Mutations in a minibinder against a Flavihumibacter dehydratase

The target is 3-hydroxyacyl-ACP dehydratase from Flavihumibacter.

Target sequence: MILTGDFFTMQTLDKGDGMVKAGLLWNAEHPIFKGHFPGQPVVPGVCMIQLIQETLEQALDKPVQLISSSQIKFLHVIDPHQFPATDLLIQYSVNAMGTYQVSSTLQLGNTTFLKMNAVFSA

Starting binder: QMTFLEILVKIVLAYILKGESPEEVYERLSPENKRKFDKIMEQFKGEDIPGKAFFFYGEFPMDFSN

A model of the two together, with the target as the first chain:
């Protein structure tokens, strides 16, 4: 885990039947936000991708590796003072080869921050 | 061993937190991790990677495989 417990905390984690729901609390005072960006904190897009991998790893209780993404949409910036918490929904299926087809949405209410379709291997 | 995603996160965070250039971080990578990084960065040939790719705003596909 690179980000979990430091850049954000996972307040809740519900999992079952190819679905993972996580409540994420941003550490608004994290040094990343001082550098990205001074006067306007914004969650880096690469950190959103990384936290999806880390959340899936925790839910599956095993390491996974991002292989590809057919579509990554960054739809709204996250200022952690305006959006101190956000909700991550991961839906996945797994084939006999251990390959995960993953659809992820990071949102709060009617605001969608990220949508990503991805392939992970375990 | 590190995945490309982990290498990219490390480079972006070193820049944000310490002002380290991507080149400084790259030079500390193992030979195996350098090969992984070089192979994937060819997908972004001609792009302004430090400014645009690290922040991932917009819509785009990505391939983290071989």
């Amino acid at each position: 885990m690179i980000l979990t417990g430091d850049f954000f905390t996972m307040q809740t984690l519900d999992k079952g039947d190819g679905m993972v729901k996580a409540g994420l609390l941003w550490n608004a005072e994290h040094p990343i936000f001082k550098g990205h960006f001074p006067g306007q904190p914004v969650v880096p897009g690469v950190c959103m991708i990384q936290l999806i991998q880390e959340t899936l790893e925790q839910a599956l209780d095993k390491p996974v590796q991002l292989i590809s993404s057919s579509q990554i949409k960054f739809l709204h910036v996250i200022d952690p003072h305006q959006f101190p918490a956000t909700d991550l929904l991961i839906q996945y299926s797994v084939n006999a080869m251990g390959t995960y087809q993953v659809s992820s949405t990071l949102q709060l209410g009617n605001t969608t921050f990220l949508k990503m379709n991805a392939v992970f291997s375990a | 061993q590190m995945t490309f995603l982990e290498i990219l996160v490390k480079i972006v965070l070193a820049y944000i937190l310490k002002g380290e250039s991507p080149e400084e971080v790259y030079e500390r990578l193992s030979p195996e991790n350098k090969r992984k990084f070089d192979k994937i960065m060819e997908q972004f040939k001609g792009e302004d990677i430090p400014g645009k790719a690290f922040f991932f705003y917009g819509e785009f596909p990505m391939d983290f495989s071989n």

All structures and changes in binding described here were predicted by computation, and none was checked by experiment.

The first mutant, S to I at position 65, left predicted binding about the same. This binder loop position gained a hydrophobic side chain, but neither version had a reliable placement on the target, so the starting design remained the baseline.

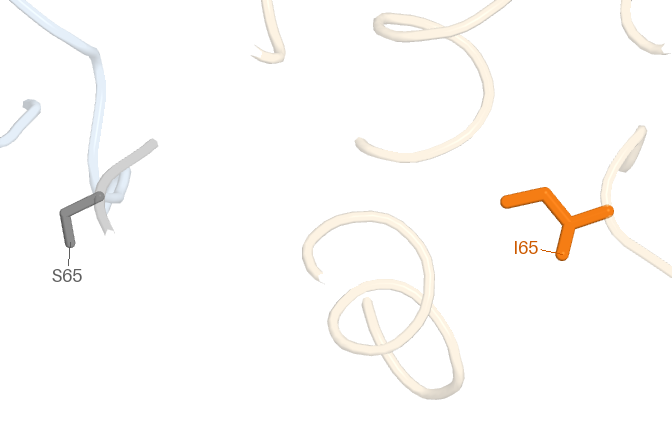
S to I at position 65, with no target residue near enough to draw; close-ups show old side chains in gray, new ones in orange and target residues in blue. Dashes in these pictures mark polar contacts in a single prediction; the text counts only contacts that most of the models share.

With V to E at position 9, in the binder's first helix, the modelled interaction got weaker. Neither version docked convincingly, so a cost from charging a hydrophobic position is only a guess.

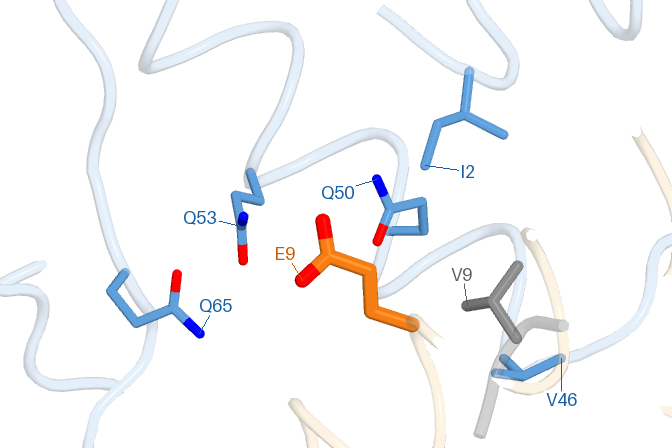
V to E at position 9, with target I2, V46, Q50, Q53 and Q65.

The next mutant combined L to F at position 5, F to R at 54, E to Q at 59 and P to I at 61, and was computed to be unfavorable. Position 5 is in the first helix and the others are in loop regions. The placement stayed uncertain, and no single mutation can be blamed.

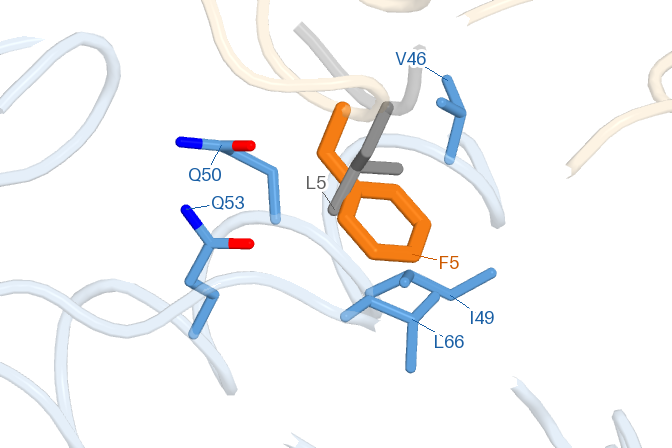
L to F at position 5, with target V46, I49, Q50, Q53 and L66.

L to N at position 13 was predicted to bind more weakly. Asparagine is more polar than leucine and less suited to a helix, which may have mattered, but there were no dependable contacts to compare.

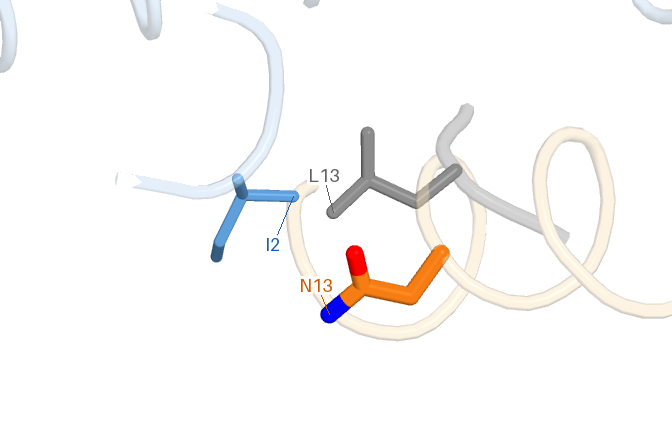
L to N at position 13, with target I2.

Together, L to I at position 5, E to Y at 6, E to H at 59 and F to W at 64 made no appreciable difference to predicted binding. These helix and loop mutations left the binding mode unresolved.

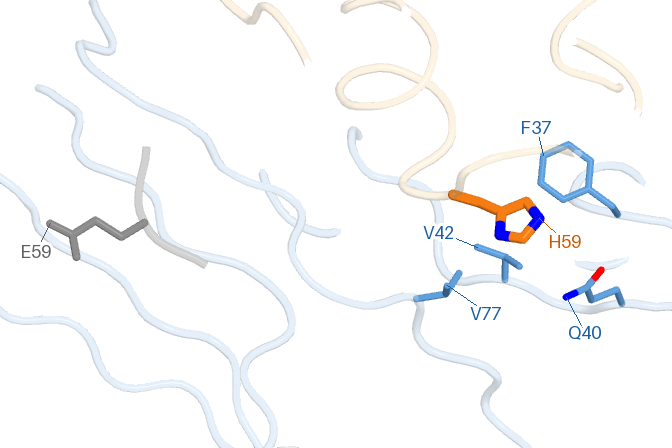
E to H at position 59, with target F37, Q40, V42 and V77.

With Y to R at position 57, the modelled interface improved greatly. The binder now took up a defined position, with its loop residue R57 just grazing target F74 and V77. So light a touch hardly explains the gain, and losing the tyrosine may have mattered more than adding the arginine. This mutant became the baseline.

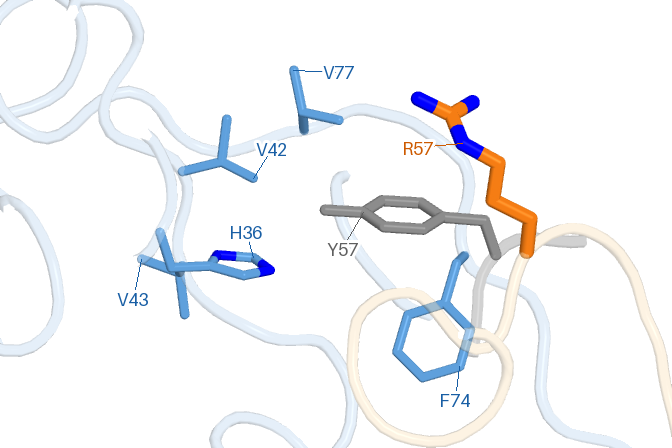
Y to R at position 57, with target H36, V42, V43, F74 and V77.

L to Y at position 8 made the modelled interaction much weaker. In the baseline, L8 in the first helix rested against target V46, whereas the mutant had no reliable placement. A larger ring with a polar hydroxyl probably fitted this aliphatic contact poorly.

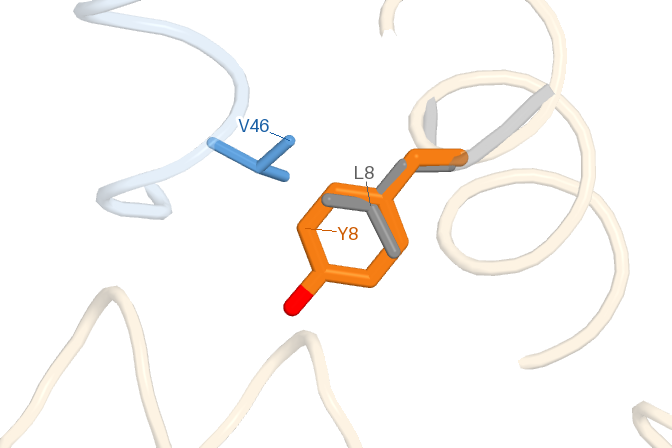
L to Y at position 8, with target V46.

The modelled interface deteriorated with F to T at position 64. The binder's F64 had lain against target L66, I67, S68 and I72 and made a backbone hydrogen bond with I67. With threonine the docking became uncertain, suggesting that the ring helped hold this loop against the target's strands.

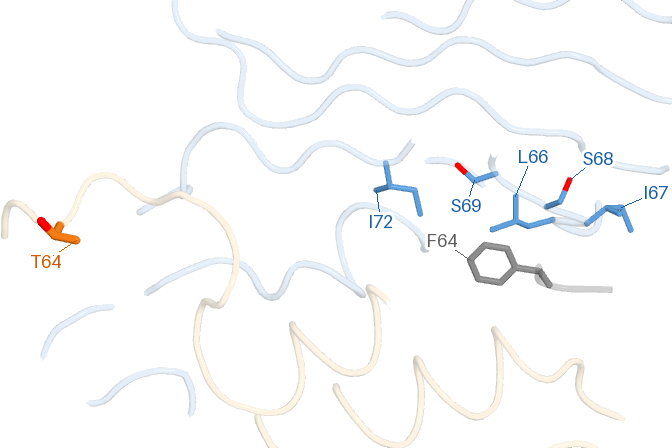
F to T at position 64, with target L66, I67, S68, S69 and I72.

E to Q at position 47 was computed to be favorable. Neither side chain at this loop position touched the target consistently, so removing the charge presumably acted indirectly. Binder T3 gained a hydrogen bond to target Q53, while binder V9 and D63 came against target I2 and S68, respectively. Binder E59 lost its hydrogen bond and packing with target Q71, and binder F60 left target I72. The mutant became the baseline, carrying Q47 and R57.

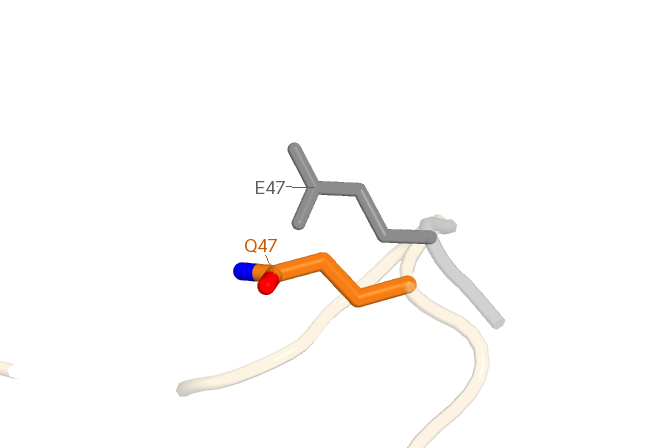
E to Q at position 47, with no target residue near enough to draw.

Predicted binding was essentially unchanged by F to G at position 56. The phenylalanine had leaned on target V42, while the glycine hydrogen-bonded through its backbone to target H36, and the binder shifted. Binder F4 gained packing and a backbone hydrogen bond with target Q65, and binder K10 reached target I2. In exchange, binder V9 left target V46, and binder G58 and M62 lost their backbone bonds with target F74 and S69, respectively. These changes apparently cancelled out, and the baseline was kept.

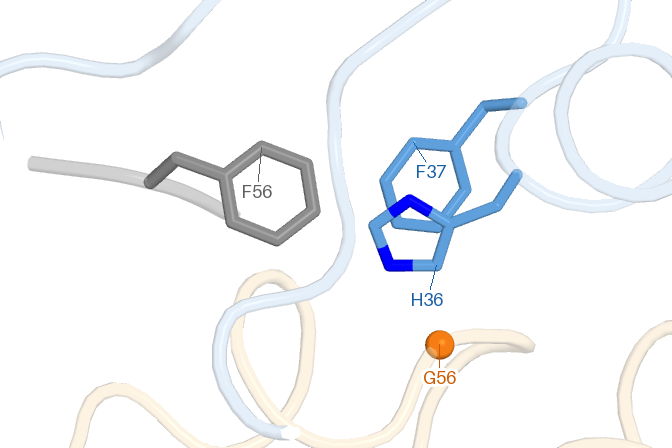
F to G at position 56, with target H36 and F37.

The mutant with I to F at position 49 was predicted to bind more weakly. Neither residue at this binder loop position made a lasting target contact, yet binder T3 lost its bond to target Q53, and binder V9 lost target I2 and V46. The ring may have disturbed the binder's own packing.

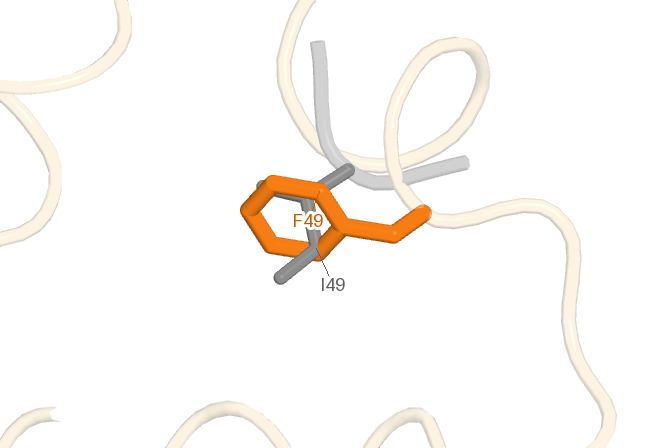
I to F at position 49, with no target residue near enough to draw.

E to D at position 6 weakened the modelled interaction. In the first helix, E6 had packed against target I2, a contact that aspartate did not maintain. Binder T3 again lost target Q53, and binder V9 lost target I2 and V46. Since the charge was the same, shorter reach or poorer helix formation is the likelier cause.

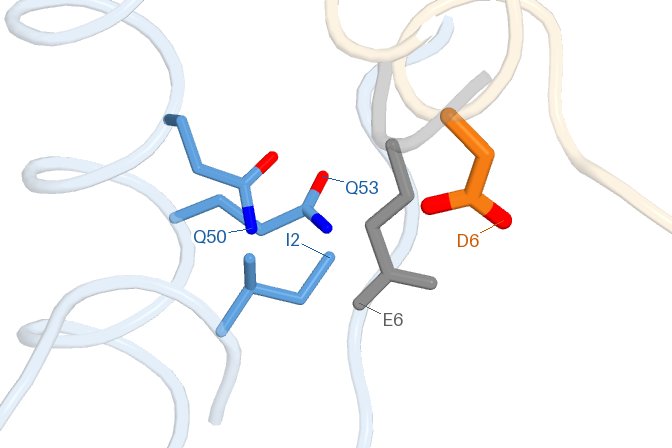
E to D at position 6, with target I2, Q50 and Q53.

L to E at position 17 was computed to be strongly unfavorable. Binder L17, further along that helix, had covered target P31 and I32, and the mutant no longer docked convincingly. Placing a carboxylate against these nonpolar side chains was probably costly.

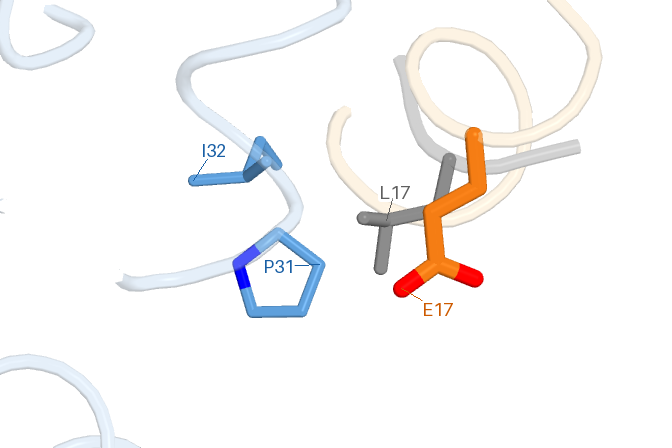
L to E at position 17, with target P31 and I32.

With A to M at position 53, the modelled interface deteriorated sharply. The alanine in this loop had no persistent target contact, and methionine only brushed target V46. Binder E59 and F60 regained target Q71 and I72, but binder T3 and V9 lost target Q53 and I2. The longer side chain may have unsettled this arrangement, though the contacts do not account for so large a drop.

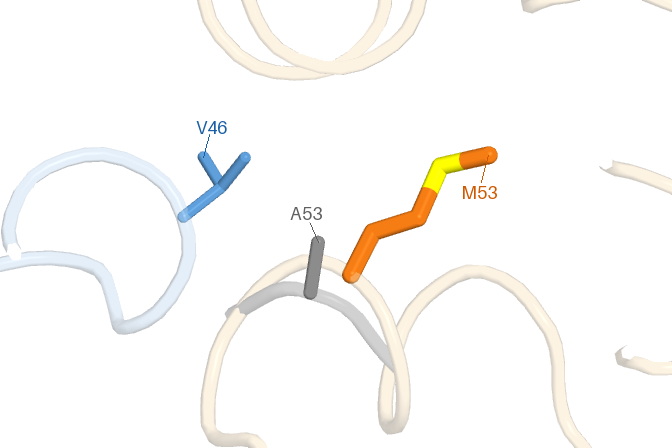
A to M at position 53, with target V46.

L to F at position 5, this time alone, was predicted to bind far more weakly. Binder L5 had nestled among target I49, Q50, Q53 and L66, and phenylalanine left the placement uncertain. Both residues are hydrophobic, so the rigid ring was probably the wrong shape or size for this site.

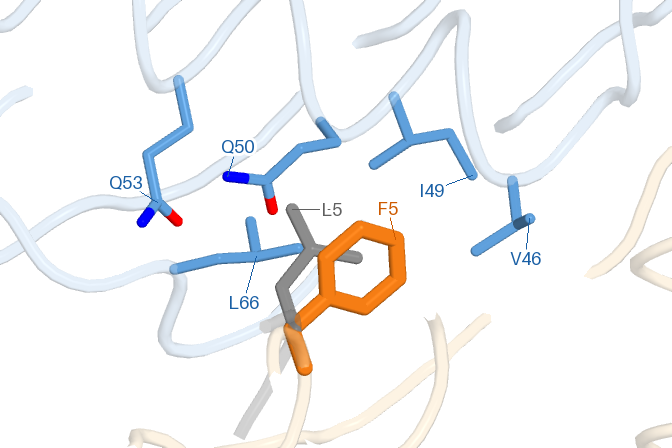
L to F at position 5 as a single mutation, with target V46, I49, Q50, Q53 and L66.

The modelled interaction became much weaker with M to F at position 62. The methionine in this binder loop had contacted target I49 and L66 and formed a backbone hydrogen bond with S69. The mutant had no dependable binding mode, perhaps because a ring could not follow the surface as a flexible chain did.

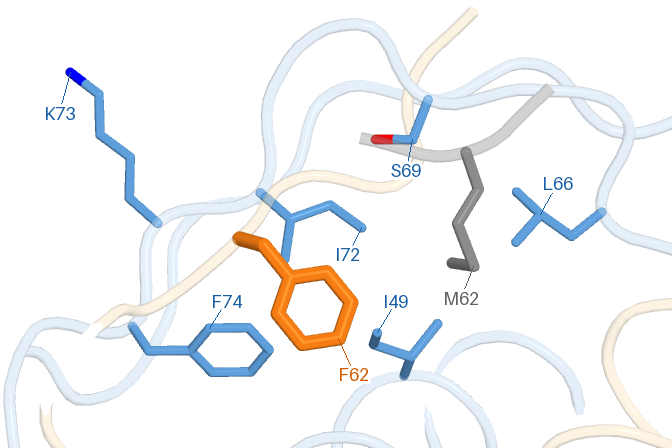
M to F at position 62, with target I49, L66, S69, I72, K73 and F74.

Combining Q to M at position 43, A to M at 53, F to G at 56 and R to H at 57 improved the modelled interface. In the baseline, binder Q43, A53 and R57 had no stable target contacts. Now M43, in the third helix, lay against target L66, I67 and S68, a largely nonpolar stretch suited to methionine. Binder M53 packed against target F74 and V77 and made a backbone hydrogen bond with G45. Binder G56 traded the phenylalanine's contact with target V42 for a backbone bond to H36, and binder H57 met target F37.

The binder shifted, with the same gains at its F4 and K10 and losses at its V9, G58 and M62 as with glycine 56 alone. That shift may have given M53 room it previously lacked. However, M43 and H57 were never tested separately, so the gain belongs to the combination, which became the baseline.

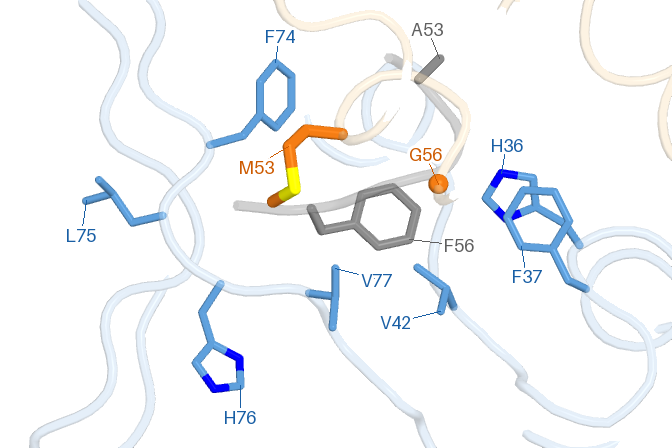
F to G at position 56 and A to M at 53, with target H36, F37, V42, F74, L75, H76 and V77.

That mutant was the best overall, with a confidently modelled interface and far tighter predicted binding than the start. It carried M43, Q47, M53, G56 and H57.

Final binder: QMTFLEILVKIVLAYILKGESPEEVYERLSPENKRKFDKIMEMFKGQDIPGKMFFGHGEFPMDFSN

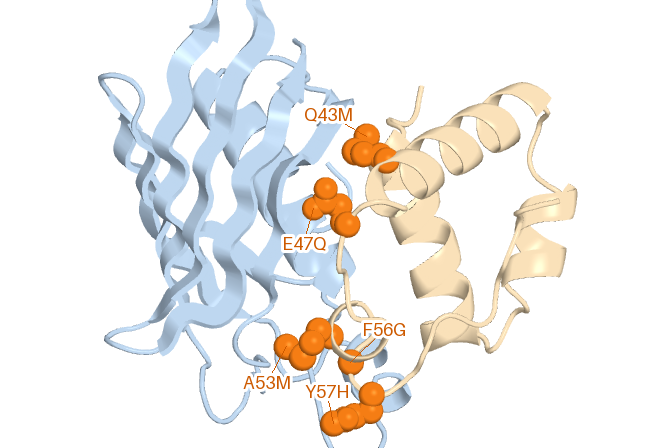
The final complex, with the target in pale blue, the binder in pale orange and side chains that differ from the start as orange spheres.

Against this target, the predictions favor a first helix with an aliphatic face. Binder L5 fits among target I49, Q50 and Q53, binder L8 and V12 cover target V46, and binder L13, I16 and L17 cover the patch around target I32. Binder E6, V9 and K10 pack against target I2, while binder T3 and F4 hydrogen-bond to target Q53 and Q65, respectively.

The predictions also favor hydrophobic side chains over the target's strands and the neighboring helix. Binder M43 lies on target L66 to S68, binder F44 on target I49 and I72, and binder I49, M53 and F54 around target F74, with F54 also covering target V46. Neutral Q47 bonds to the backbone of target S69, and binder G56 and H57 meet target H36 and F37. Methionine at 53 was favored only alongside the mutations at 43, 56 and 57.

The predictions argue against aromatic rings at binder positions 5, 8 and 49, a shorter acid at 6 and a negative charge at 17, and less certainly against glutamate at 9 and asparagine at 13. Phenylalanine at 62 and threonine at 64 were also disfavored, though only before the binder shifted to its final position.